User: The target is the sulfurtransferase complex subunit TusB from Motiliproteus.

Target sequence: MVLHTVNSSPTQSRCLEDCLQLIRPPAVLLLIEDGVYGATTAHQALLDQLPDEISCTVLQPDVDARGLRPLLSERFDLVDDNGFVELTMKCDRVQSWY

Starting binder sequence: SEEEKRELFYRLVLRLLRIFLDGLKRRDPRSAEIIERLISLARRLREERVSPEEAFEQIRRVARELPPEVRRKLERVMAKIMESVTGIRVEVN

Modelled complex:
């Protein structure tokens, strides 16, 4: 199982779009830092490309620092800092998109 | 670029170290003090633009002072960060 992390917003780079083209089950998507903007409803069209089997997560401290809670897509589950560590441990490999 | 890789490595490592610090402050103050030293070390290494490979080695030396369970978890997560950012696979116990 591969953990994919994206740390830039869809307006800063193509990292999320590129990740979505290559991500395959079993995998988890985790958005961190400015990547959390990708979890908002403004970018739902990109998210519609994902297979239902992919777990979509977003790092809660980074969401809260940017005030994005009311804008989050229902596709994403919030993950706290402990959850970030646990996901990294659970997955066999991490692929960073930056 | 190599600068982008180095900066990403340090941002993720410092986030990891703060997560460990926050989780240990009350339950294991001795380990928390060691983590604070690791944060100070990582900041200095970042300012000096030390490579991720050398930084990981220096961090591992100080991390040997941690209890084995804490050390193993920290090193495993750091090794995954290193491979993710640099492509270099690092074995840990």
């Amino acid at each position: 199982m591969v953990l994919h992390t994206v740390n830039s917003s869809p307006t800063q780079s193509r990292c999320l779009e590129d990740c979505l083209q290559l991500i395959r089950p079993p995998a988890v998507l985790l958005l961190i830092e400015d990547g959390v903007y990708g979890a908002t409803t403004a970018h739902q069209a990109l998210l519609d490309q994902l297979p239902d089997e992919i777990s979509c997560t977003v790092l809660q401290p980074d969401v809260d620092a940017r005030g994005l809670r009311p804008l989050l897509s229902e596709r994403f589950d919030l993950v706290d800092d402990n959850g970030f560590v646990e996901l990294t441990m659970k997955c066999d490999r991490v692929q960073s998109w930056y | 670029s190599e600068e982008e890789k180095r900066e990403l490595f340090y941002r993720l490592v410092l986030r990891l170290l703060r997560i460990f610090l926050d989780g240990l402050k009350r339950r294991d103050p001795r380990s928390a003090e060691i983590i604070e030293r690791l944060i100070s070390l990582a900041r200095r290494l970042r300012e000096e633009r030390v490579s991720p490979e050398e930084a990981f080695e220096q961090i591992r030396r100080v991390a040997r002072e941690l209890p084995p369970e804490v050390r193993r978890k920290l090193e495993r997560v750091m090794a995954k960060i290193m491979e993710s950012v640099t492509g270099i696979r690092v074995e840990v116990n």

Advisor: All structures and binding outcomes here are computational predictions, and none has been measured.

User: The binder's Ser84 lies against the target's Val94 and hydrogen-bonds to its Ser96. What does Ser84→Tyr do?

Advisor: It underperforms the starting design in silico. No reliable pose emerges, so its contacts are unknown, but a bulky ring may not fit beside this target strand.

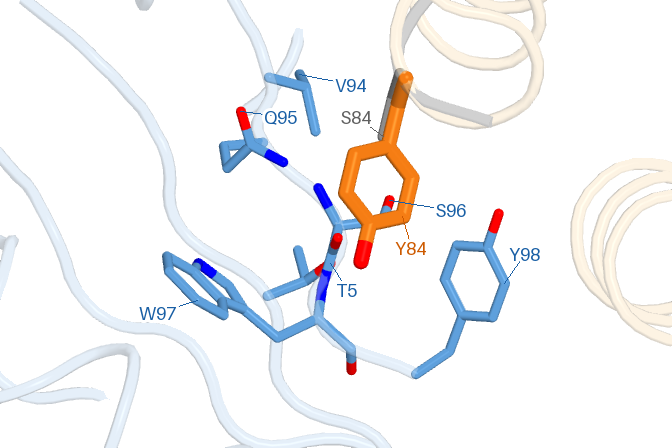
Ser84→Tyr overlaid on the earlier pose near target Val94, Ser96 and Tyr98, with the old side chain gray, the new one orange and target residues blue. Each close-up shows one of several predicted models, with close polar atoms joined by dashes; the text goes by what most predictions agree on, which may be fewer bonds.

User: What about Lys80→Arg with Ser84→Ala? Lys80 hydrogen-bonds to the backbone of the target's Thr88, Met89 and Cys91.

Advisor: The modelled interaction gets much weaker, and the binder's placement is uncertain. Alanine lacks serine's hydroxyl, and arginine may not fit where lysine does; either could be responsible.

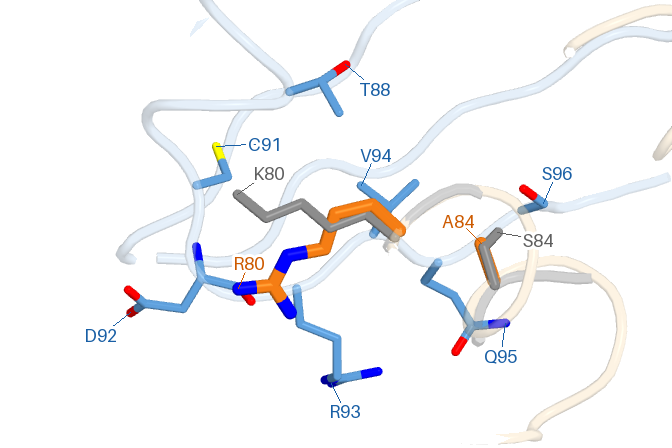
Lys80→Arg and Ser84→Ala overlaid on the earlier pose, near target Thr88, Cys91, Val94 and Ser96.

User: On the binder's first helix, Glu4 grazes the target's Tyr98 and Leu8 rests against it. How do Glu4→Arg and Leu8→His fare?

Advisor: This variant outperforms the start by a wide margin in silico and becomes the best design so far. Both new residues pack against Tyr98. Arg4 also hydrogen-bonds to its backbone, and His8 to the target's Asn7 and Ser96. Tyr98 ends the target chain, so its carboxylate may favor arginine over glutamate, though the two changes share the credit.

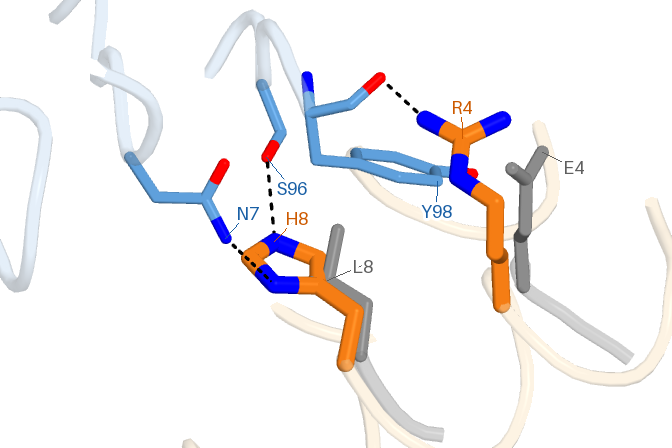
Glu4→Arg and Leu8→His with target Asn7, Ser96 and Tyr98.

User: Building on that, what about Arg11→Glu and Ile19→Ala? Arg11 forms a salt bridge with the target's Glu33, and Ile19 touches its Asp81 and Val85.

Advisor: The score is essentially level, and neither change is kept. Glu11 puts a like charge near Glu33, and Ala19 touches only Asp81. However, the binder's Arg15 gains a salt bridge to Asp81 and its Leu16 settles against target Phe84 and Val85, which may compensate.

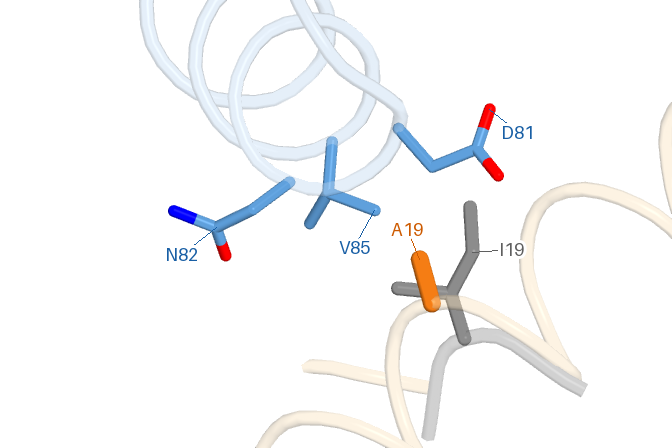
Ile19→Ala with target Asp81, Asn82 and Val85.

User: And Arg4→Tyr with Val77→Ile? Arg4 holds the target's Tyr98, while Val77, on the binder's fourth helix, meets target Thr88 and Met89.

Advisor: The pair is far inferior by the score. Tyr4 still lies against Tyr98 but lacks the backbone hydrogen bond, and Ile77 additionally reaches target Val85. The lost bond and charge are plausible causes, though crowding by isoleucine is also possible.

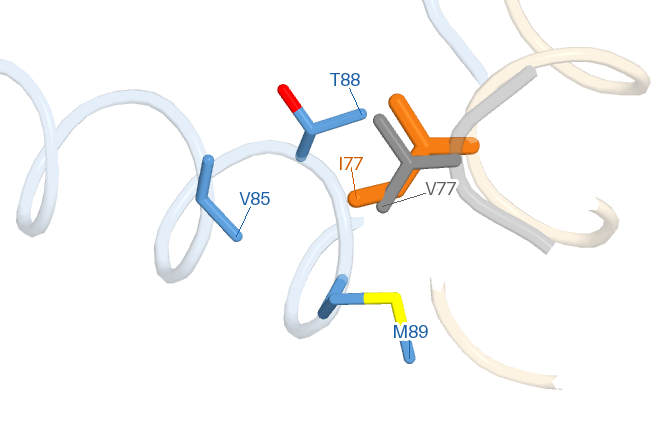
Val77→Ile with target Val85, Thr88 and Met89.

User: The binder's Val85 makes a backbone hydrogen bond to the target's Tyr98. What if Val85→Ile accompanies Ile19→His, beside target Asp81 and Val85?

Advisor: The modelled interaction gets weaker. His19 adds contact with target Asn82, and the binder's Arg15 pairs with Asp81, but Ile85 only brushes Tyr98. Losing that backbone bond may outweigh the gains.

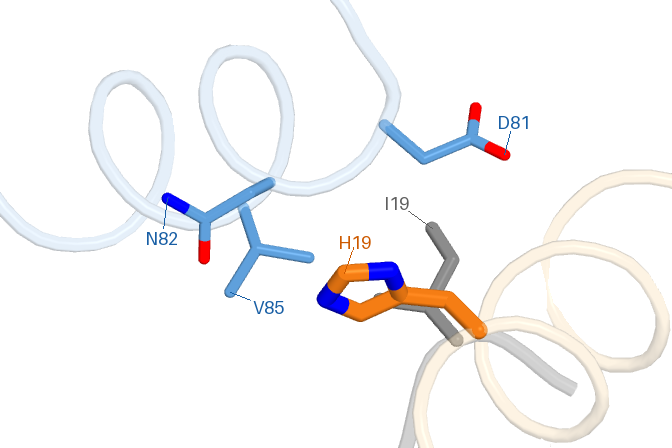
Ile19→His with target Asp81, Asn82 and Val85.

User: Arg15 pairs with the target's Asp62 and leans on its Leu59 and Phe84; Lys73 pairs with its Glu86 and touches Met89. What happens with Arg15→His and Lys73→Leu?

Advisor: The variant underperforms badly in silico and has no dependable pose. Removing both positive charges probably costs attraction to these acidic residues, but the separate effects are unknown.

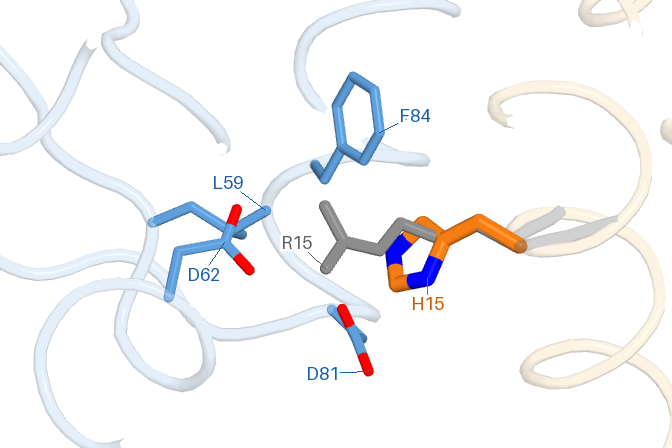
Arg15→His overlaid on the earlier pose, near target Leu59, Asp62, Asp81 and Phe84.

User: What does Ile19→Tyr do alone, at that contact with the target's Asp81 and Val85?

Advisor: It is inferior by the score. Like histidine, tyrosine extends to target Asn82, and the binder's Arg15 again bridges to Asp81. The added contacts do not explain the decline; perhaps a ring sits awkwardly here.

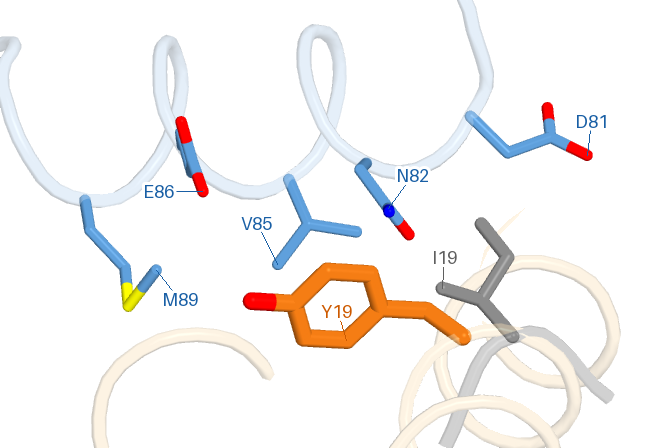
Ile19→Tyr with target Asp81, Asn82, Val85, Glu86 and Met89.

User: How about Lys73→Arg with Val85→Tyr? These binder residues supply the salt bridge to target Glu86 and a backbone bond to Tyr98, respectively.

Advisor: The modelled interaction weakens sharply. Arg73 only skims target Val85 and Met89, and Tyr85 makes no lasting contact. The binder's Ser84 gains a hydrogen bond to the backbone of target Ser96, apparently too little to replace the lost links.

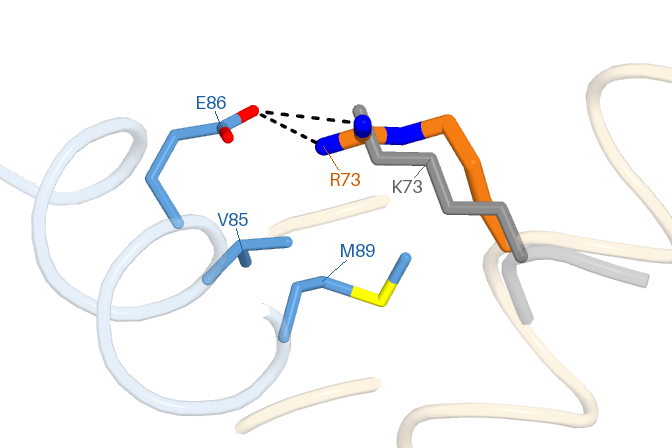
Lys73→Arg with target Val85, Glu86 and Met89.

User: What about Arg11→Tyr, at the salt bridge with the target's Glu33?

Advisor: It underperforms the best design so far by a large margin in silico. Tyr11 lies against Glu33 without pairing charges. Since the earlier Glu11 variant held level without that bridge, the ring's bulk or the absence of compensating contacts may also matter.

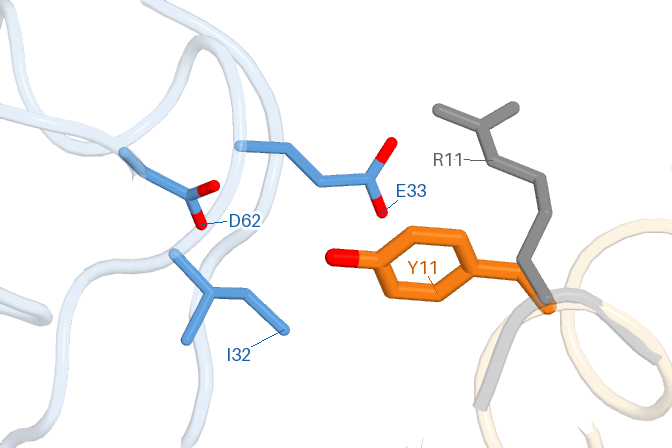
Arg11→Tyr with target Ile32, Glu33 and Asp62.

User: In the best design so far, Ser84 simply rests on the target's Val94. What does Ser84→Asp do?

Advisor: The modelled interaction gets stronger, and Asp84 is carried forward. It packs along target Val94, Gln95 and Ser96, hydrogen-bonding to both the backbone and side chain of Ser96. A short carboxylate seems well suited to accepting bonds from this strand. The gain comes even though binder His8 loses its bond to Asn7 and Arg15 leaves Leu59 and Phe84.

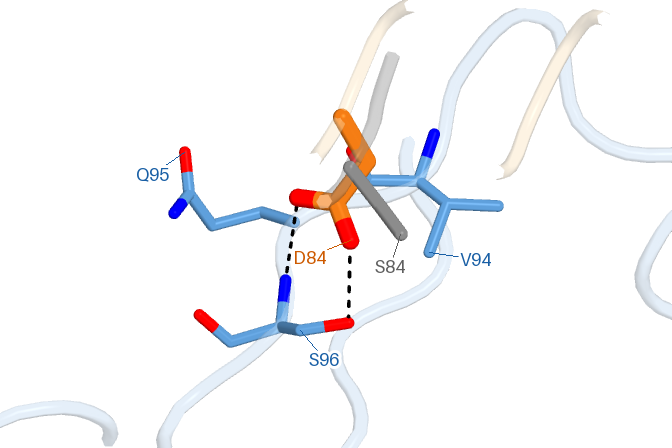
Ser84→Asp with target Val94, Gln95 and Ser96.

User: From there, what about Ile19→Val and Lys80→Glu? Ile19 touches target Asp81 and Val85, and Lys80 bonds to the backbone of Thr88, Met89 and Cys91.

Advisor: This is much inferior by the score. Val19 keeps the same partners, whereas Glu80 retains only packing against Thr88. Lysine can donate hydrogen bonds to backbone carbonyls at the end of this target helix and glutamate cannot, making it the likelier cause, though the changes come together.

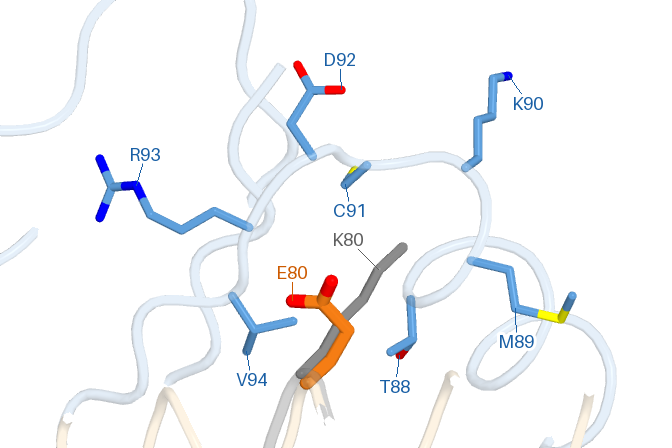
Lys80→Glu with target Thr88, Met89, Cys91 and Asp92.

User: And Ile19→Val with Arg11→Glu, replacing the partner of the target's Glu33?

Advisor: The modelled interaction is far weaker. Val19 still touches target Asp81 and Val85, and binder Arg15 regains target Phe84, but Glu11 faces Glu33 with a like charge. Repulsion may count here because most compensating contacts of the earlier Glu11 variant are missing. Valine could contribute too.

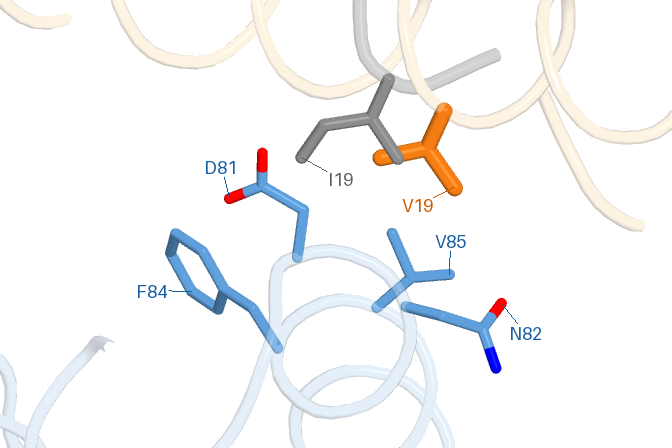
Ile19→Val with target Asp81, Asn82, Phe84 and Val85.

User: The binder's Leu16 makes only glancing contact with the target's Val85. What does Leu16→Ala do?

Advisor: It underperforms in silico. Ala16 has no persistent contact with the target, suggesting that even light hydrophobic contact helps here, or that leucine supports the binder's own fold.

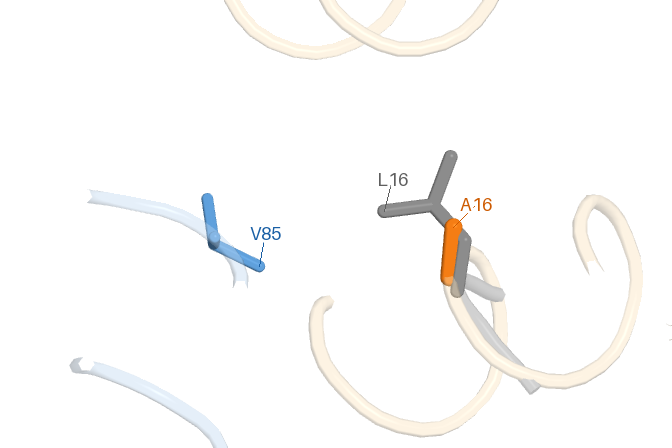
Leu16→Ala with target Val85.

User: What about Arg49→Gly, in a binder loop that has no regular contact with the target?

Advisor: The score is about unchanged, and Arg49 stays. Glycine is likewise away from the interface, which probably explains the indifference.

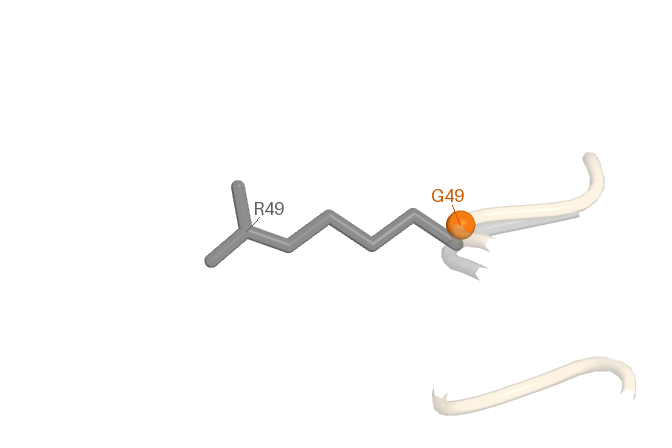
Arg49→Gly, with no target residue close enough to show.

User: How do Arg4→Met and Ile19→Leu fare? Arg4 bonds to the backbone of target Tyr98, and Ile19 sits against Asp81 and Val85.

Advisor: Together they are greatly inferior by the score, with no trustworthy pose. Methionine cannot supply arginine's charge or hydrogen bond, echoing the Tyr4 variant, but leucine's part cannot be separated.

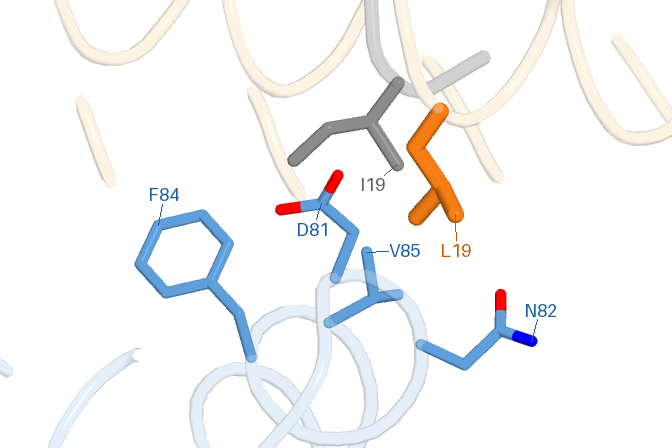
Ile19→Leu overlaid on the earlier pose, near target Asp81, Asn82, Phe84 and Val85.

User: What about Lys73→Val with Asp84→Leu? Lys73 has been the partner of target Glu86 and Met89, and Asp84 bonds to Ser96.

Advisor: The modelled interaction gets much weaker, and the binder docks differently. Val73 now meets target Ile32, while Leu84 just grazes target Asn82 and Val85. Replacing polar anchors with hydrophobic side chains may leave the original pose unsupported.

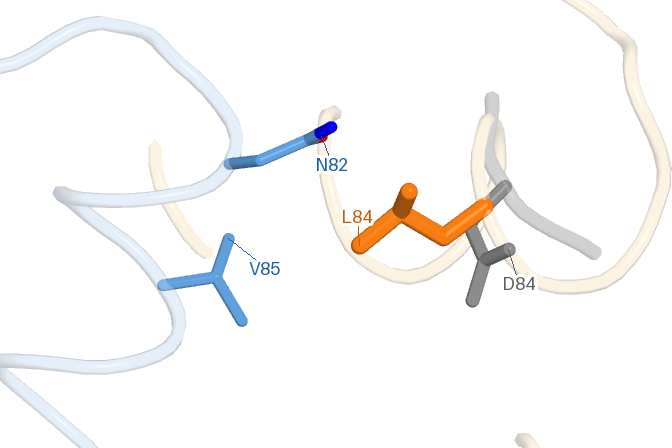
Asp84→Leu near target Asn82 and Val85, with the old binder overlaid on the new pose.

User: And Asp84→Leu alone, at the target's Val94, Gln95 and Ser96?

Advisor: It also underperforms heavily in silico, and no convincing pose is found. This change is therefore enough for a large loss. Leucine resembles aspartate in shape but its side chain cannot hydrogen-bond, suggesting that polarity matters here.

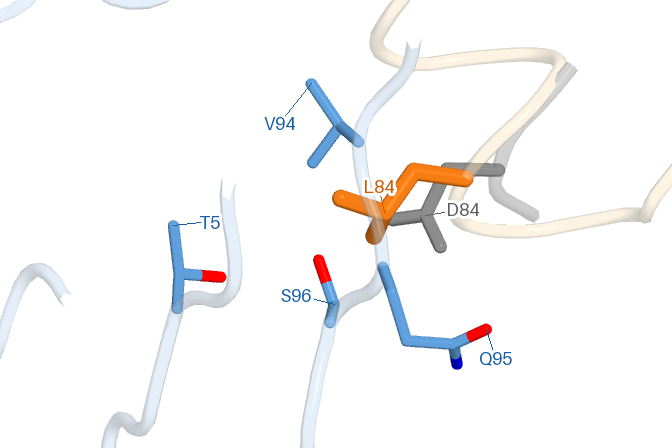
Asp84→Leu overlaid on the earlier pose, near target Val94, Gln95 and Ser96.

User: What do Leu16→Phe and Gly23→Met do? Leu16 lightly touches the target's Val85, and Gly23 has no stable contact.

Advisor: The variant is superior by the score, and both changes are kept. Phe16 packs against target Phe84, Val85 and Thr88, while Met23 just reaches Asn82. The ring plausibly fills a largely hydrophobic patch, consistent with the loss on shrinking to alanine. Methionine may also steady the binder's helix, so neither earns sole credit.

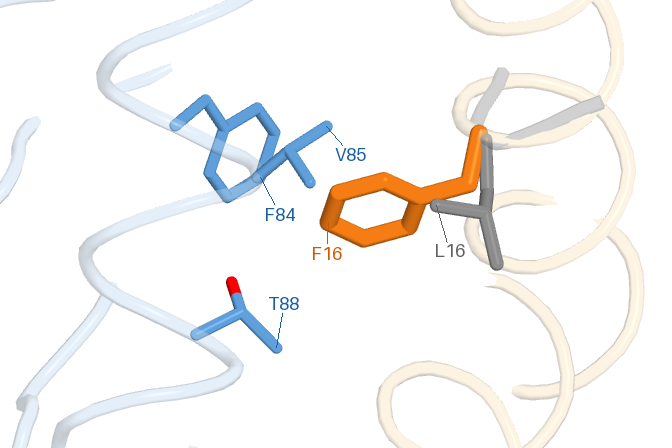
Leu16→Phe with target Phe84, Val85 and Thr88.

User: Which design is best overall?

Advisor: That variant, which far outperforms the start in silico and has a confidently predicted interface. It carries Glu4→Arg, Leu8→His, Leu16→Phe, Gly23→Met and Ser84→Asp.

Final sequence: SEERKREHFYRLVLRFLRIFLDMLKRRDPRSAEIIERLISLARRLREERVSPEEAFEQIRRVARELPPEVRRKLERVMAKIMEDVTGIRVEVN

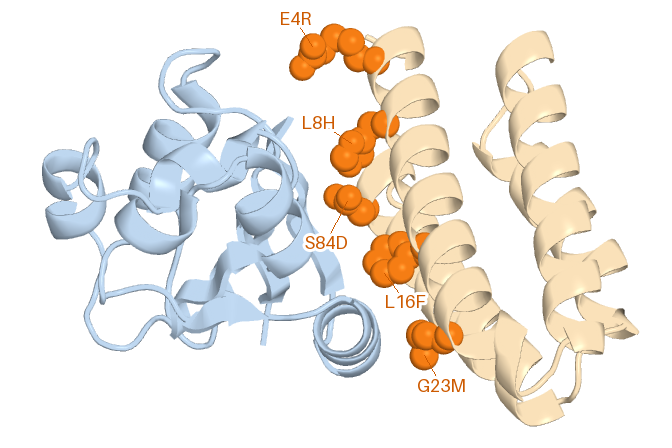
The final complex, with the target pale blue, the binder pale orange and side chains that differ from the start as orange spheres.

User: What does this target want from a binder?

Advisor: The predictions favor polar anchors around a hydrophobic patch. At the target's final strand, they favor a short hydrogen-bond acceptor, binder Asp84, facing Ser96, with Arg4 and His8 together engaging Tyr98 and Ser96. Binder Lys80 donates hydrogen bonds to the backbone of target Thr88, Met89 and Cys91, while positively charged Arg11 and Arg15 meet target Glu33 and Asp62.

Between these anchors, the favored design places a large hydrophobic residue, Phe16, against target Phe84, Val85 and Thr88, alongside Met23 near Asn82. Binder Lys73, Arg76 and Val77 cover target Met89, and Ile19 touches Asp81.

The predictions disfavor leucine or tyrosine at binder position 84, tyrosine at 11 or 19, and alanine at 16. Replacing binder Arg4, Arg15, Lys73, Val77, Lys80 or Val85 also looks risky, though that evidence comes only from paired changes.